Fitting a minibinder to the UPF0201 protein Mvol_0153

The site on Mvol_0153, from Methanococcus voltae, is mostly strand and loop, with hydrophobic side chains lying among charged and polar ones. A binder has to cover the greasy patches while leaving the polar groups with partners or access to water. All structures and outcomes here are model predictions, and experiments might show otherwise.

Target: MIINLRAFLKPTESYEKVAKAITNIFPDAELTLKDGKYVLGTAKNINVFKKLLRTQEILDTGRMVLERGVSDNLTKFYINKQAAFSKMLNFDKDVHGGIKVSILIDENDEENFEKYAKLTGVEDEKDINPVLYHIIKDIAPKTKNGYIINEDEL

Starting binder: MDPNFLELQMDLVDLFFDYKPKKAGMNLKEEGGILTIIVKLGRRRLIEIDYDPEKGIFDVRYFKKKKEIDSVEISENELDKVVEFVKKYIKEN

The 93-residue binder meets this surface with its first helix, the following loop and its strands. Mutations are always in the binder, and each design is compared with the parent, the best design so far.

We begin with Phe16Tyr + Lys22Asn. Phe16 rests on the target's Leu74, while the backbone at Lys22 hydrogen-bonds to its Ser71 and Asp72. When the pair is applied, predicted binding weakens sharply. No reliable pose emerges, so the cause is unclear.

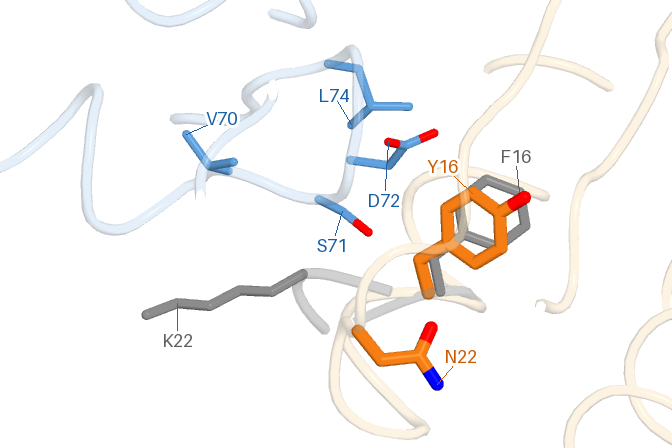
Phe16Tyr + Lys22Asn laid onto the parent's pose near the target's Ser71, Asp72 and Leu74, with old side chains gray, new ones orange and target residues blue. Each close-up shows one of several predicted models, with close polar atoms joined by dashes; the text goes by what most predictions agree on, which may be fewer bonds.

Leu6Lys + Glu7Leu alters the helix, where Leu6 lies against the target's Asn4, Leu40 and Gly41, and Glu7 makes a salt bridge to its Lys34 and a hydrogen bond to its Tyr38. Under these mutations, modelled binding is worse. Lys6 keeps only Leu40, and Leu7 packs without polar bonds, which may explain the cost.

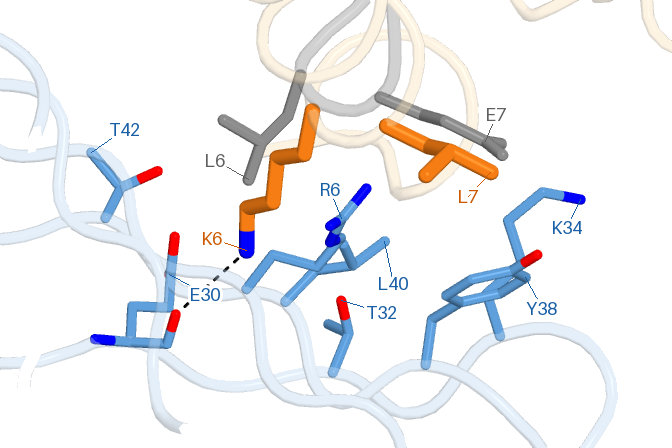
Leu6Lys + Glu7Leu with the target's Lys34, Tyr38 and Leu40.

In Lys20Ser + Lys22Tyr, the first lysine only grazes the target's Ser71, and the second supplies the backbone bonds to Ser71 and Asp72. By the model's reckoning, this variant is a weaker binder than the parent. Tyr22 leans on the target's Val70 and those bonds disappear, perhaps a poor exchange.

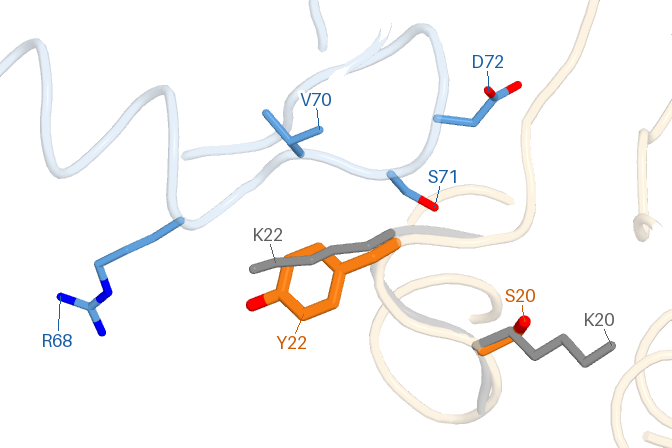
Lys20Ser + Lys22Tyr with the target's Val70, Ser71 and Asp72.

Leu6Tyr + Phe17Tyr replaces the same helix leucine and a ring that covers the target's Gly69, Val70, Ser71 and Lys76. The pair appears to impair predicted binding severely. Added bulk or a buried hydroxyl could be responsible, but there is no dependable pose to check.

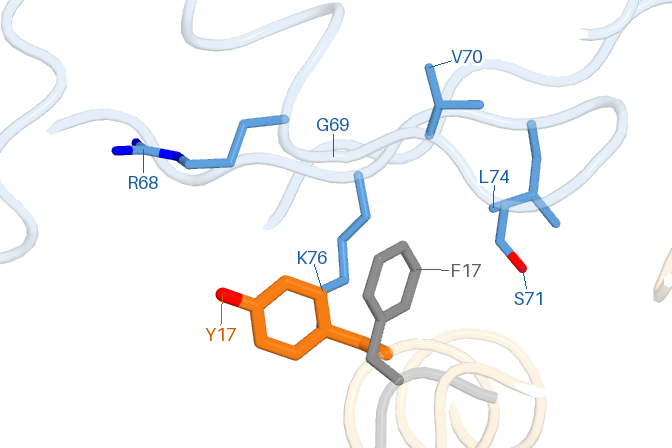
Phe17Tyr laid onto the parent's pose near the target's Gly69, Val70, Ser71 and Lys76.

Phe16Leu + Lys40Leu changes the ring on the target's Leu74 and a strand lysine that pairs with its Asp72. Here is what that does to the binder: it greatly lowers computed affinity. Both leucines scarcely reach the target, and the binder's Met26 also leaves Leu74. Thinner cover over Leu74 is a plausible cause.

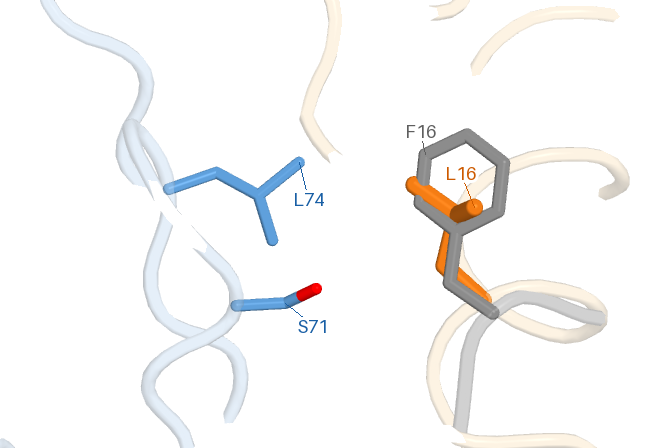
Phe16Leu with the target's Ser71 and Leu74.

Next is Gln9Lys + Lys40Gln, where Gln9 hydrogen-bonds to the target's Asn4 and Lys40 bridges to its Asp72. Placed in the parent, these shift modelled binding very unfavorably. The model cannot settle on a pose, leaving neither mutation singled out.

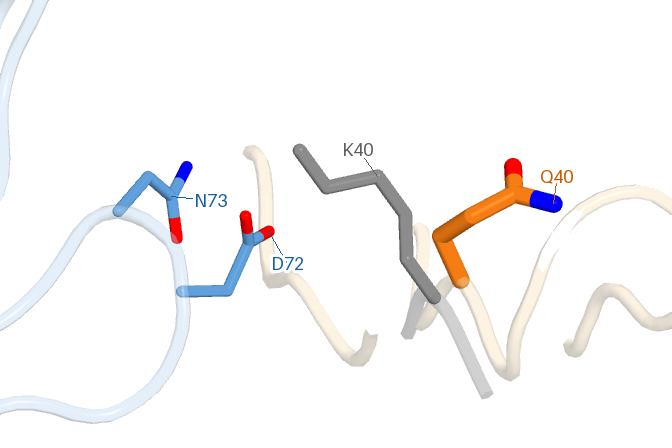
Lys40Gln laid onto the parent's pose near the target's Asp72 and Asn73.

Lys20Gln + Ala24Ser involves the lysine skimming the target's Ser71 and an alanine whose backbone bonds to that serine. With both applied, binding should weaken greatly. Ser24 adds a backbone bond to the target's Asp72, but the binder's Met10, Val13 and Asp14 lose contacts with the target's Lys100, Leu74 and Lys76, respectively. The helix seems to have shifted.

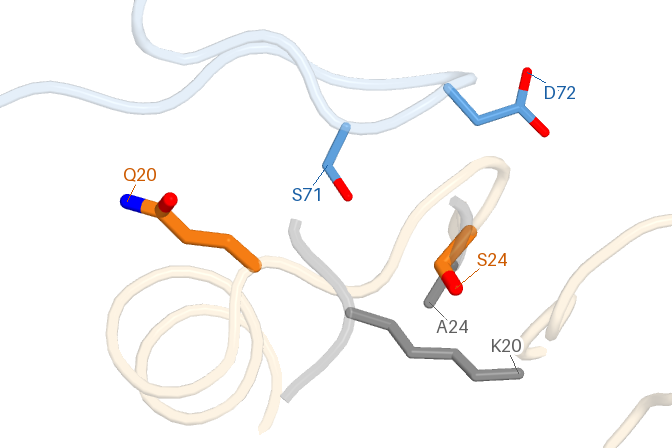
Lys20Gln + Ala24Ser with the target's Ser71 and Asp72.

In Asp11Gly + Lys23Met, Asp11 starts in a salt bridge with the target's Arg6, and Lys23 brushes its Ser71, Asp72 and Asp127. Under this pair, predicted binding is far worse. The bridge goes, along with the same helix contacts as in the last design. Glycine may also loosen the helix, though its effect is not isolated.

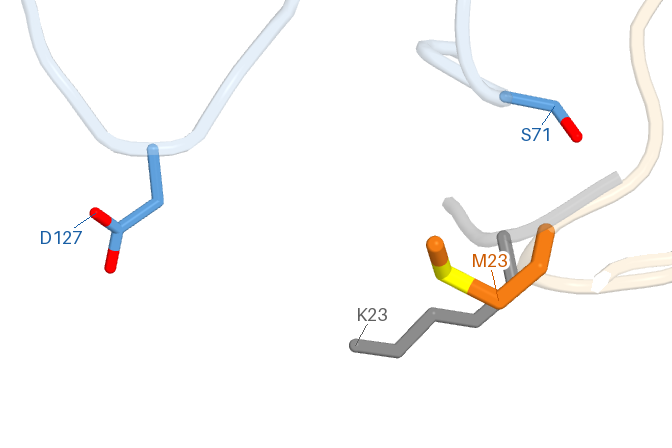
Lys23Met with the target's Ser71 and Asp127.

Pro3Glu changes a residue at the start of the helix that hardly meets the target's Thr32 and Leu40. The model reckons this variant a stronger binder, and it becomes the parent. Glu3 packs against Thr32 and hydrogen-bonds to it, while the binder's Asn4 gains a bond to the target's Lys34. A longer, polar side chain probably suits this exposed hydroxyl.

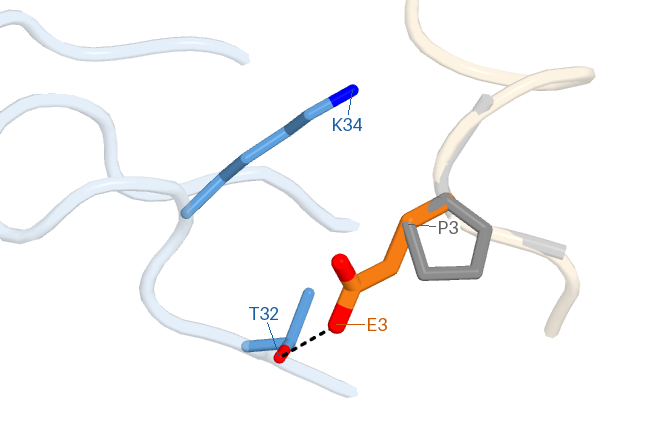
Pro3Glu with the target's Thr32 and Lys34.

Met1Ala shortens a side chain now spread across the target's Leu31, Thr32, Gly41 and Thr42. It appears to impair modelled binding, and Met1 stays. Alanine just grazes Thr42, and the binder's Glu3 loses its bond to Thr32, suggesting that methionine steadies this end.

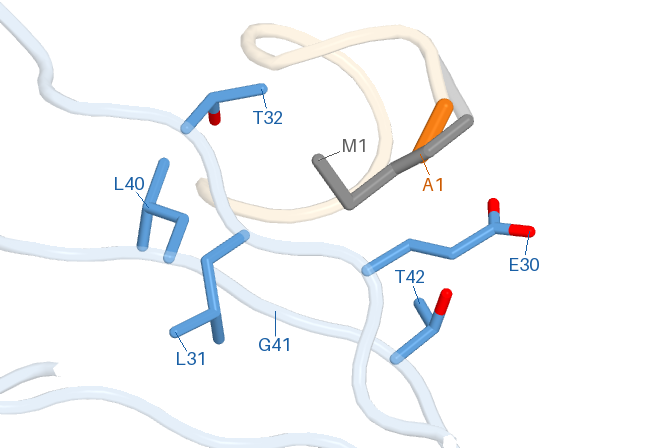
Met1Ala with the target's Leu31, Thr32, Gly41 and Thr42.

Glu7Gln + Phe17Met removes the charge facing the target's Lys34 and the ring over its Gly69, Val70, Ser71 and Lys76. The effect is a steep fall in computed affinity. Gln7 packs without a salt bridge, Met17 reaches toward the target's Tyr78 and Lys100, and the contacts from the binder's Met10, Val13 and Asp14 break again. Either mutation could have displaced the helix.

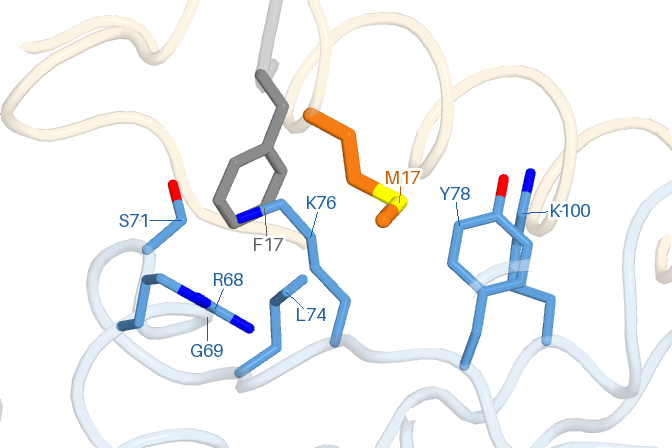
Phe17Met with the target's Lys76, Tyr78 and Lys100.

Leu6Ile reshapes the side chain against the target's Asn4, Leu40 and Gly41. Placed in the parent, it leaves predicted binding about where it was and is not kept. Ile6 touches Asn4 and Thr42, apparently an even trade.

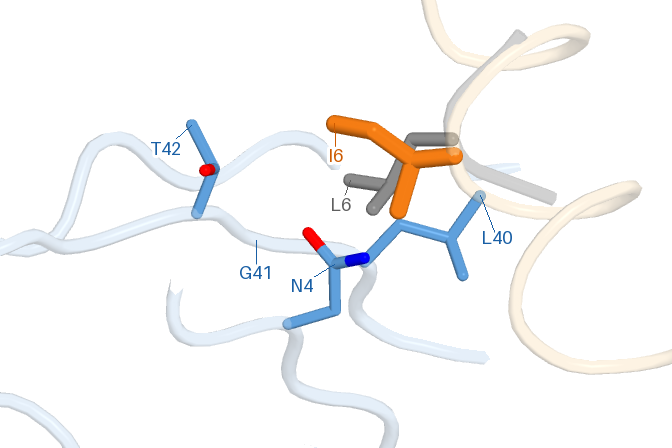
Leu6Ile with the target's Asn4, Leu40, Gly41 and Thr42.

Leu6Ile + Phe17Leu combines that swap with a change to the ring spanning the target's Gly69 to Ser71 and Lys76. With both applied, binding should strengthen, and this becomes the parent. Ile6 sits as before, and Leu17 packs on Lys76. Since Leu6Ile alone was neutral, Leu17 probably supplies the gain, possibly with help from Ile6. Its narrower set of contacts does not explain why.

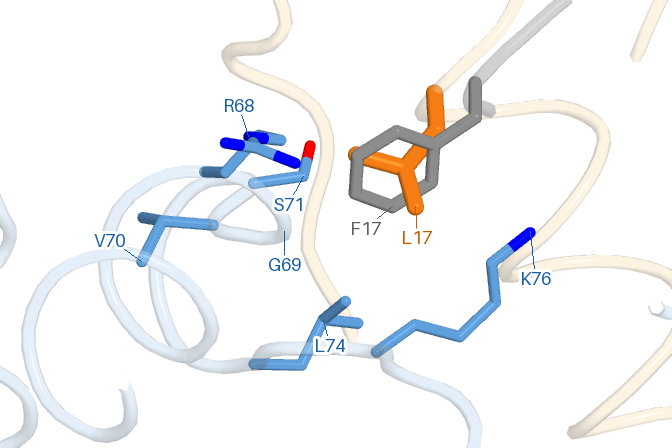
Phe17Leu with the target's Gly69, Val70, Ser71 and Lys76.

Glu3Gln + Ala24Phe alters the residues hydrogen-bonded to the target's Thr32 and Ser71. Under these mutations, modelled binding is worse. Both bonds survive, although the binder's Asp14 loses its bridge to the target's Arg6. The lost charge near the target's Lys34 or the ring's bulk may matter, but the contacts do not decide it.

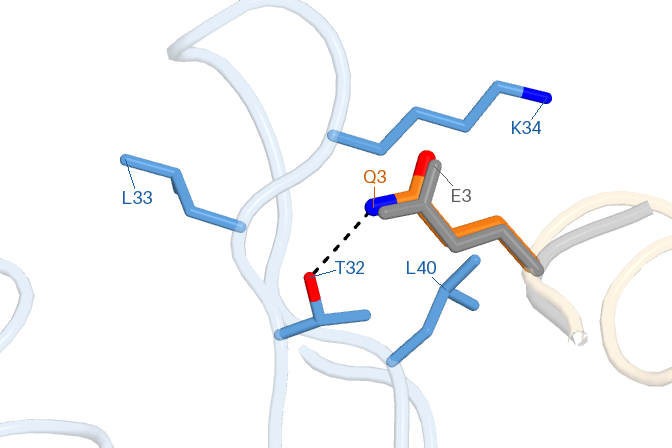
Glu3Gln with the target's Thr32 and Lys34.

Ala24Leu + Lys40Met changes the alanine bonded through its backbone to the target's Ser71 and the lysine paired with its Asp72. By the model's reckoning, this is a stronger binder, and both mutations are kept. Leu24 holds the Ser71 bond and the binder's Lys22 gains a backbone bond to Asp72, while Met40 has no lasting target contact. The bridge from the binder's Asp14 to the target's Arg6 goes here too, so neither salt bridge looks essential. Better seating of the loop may explain the gain.

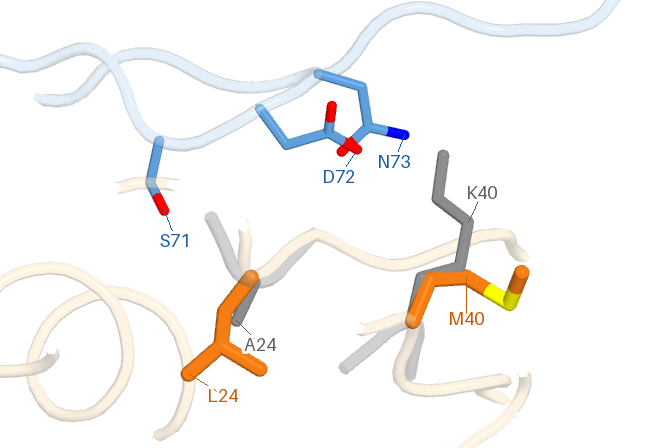
Ala24Leu + Lys40Met with the target's Ser71, Asp72 and Asn73.

This last design is the best overall. It carries Pro3Glu + Leu6Ile + Phe17Leu + Ala24Leu + Lys40Met, has a confidently modelled interface, and is predicted to bind far better than the starting binder.

Final binder: MDENFIELQMDLVDLFLDYKPKKLGMNLKEEGGILTIIVMLGRRRLIEIDYDPEKGIFDVRYFKKKKEIDSVEISENELDKVVEFVKKYIKEN

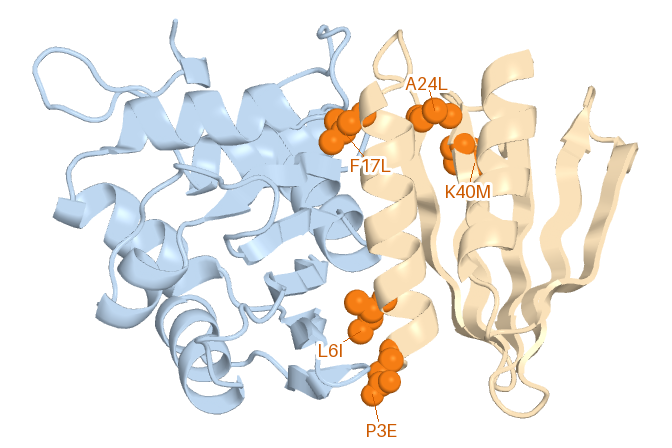
The final complex, with the target pale blue, the binder pale orange and the side chains that differ from the start as orange spheres.

The predictions favor a binder with a long hydrophobic residue at position 1 and glutamate at 3, around the target's Thr32, and leucine or isoleucine at 6, beside its Asn4. The best design keeps acids at 7, 11 and 14 facing the target's Lys34, Arg6, Lys76 and Lys100. It also keeps Met10 by the target's Lys100, Val13 and Phe16 over its Leu74, and Met26 and Leu28 on its Leu104, with leucine at 17 against its Lys76. Backbone bonds from binder positions 22, 24 and 26 hold the target's loop from Ser71 to Asn73, where leucine at 24 and methionine at 40 are favored as a pair.

The predictions argue against shortening Met1 and, less firmly because these changes were only tried in pairs, against removing the acids at 7 or 11, replacing Phe16 or Lys22, or putting tyrosine or methionine at 17. New contacts do not appear to compensate when the middle of the helix loses its hold on the target's Leu74, Lys76 and Lys100.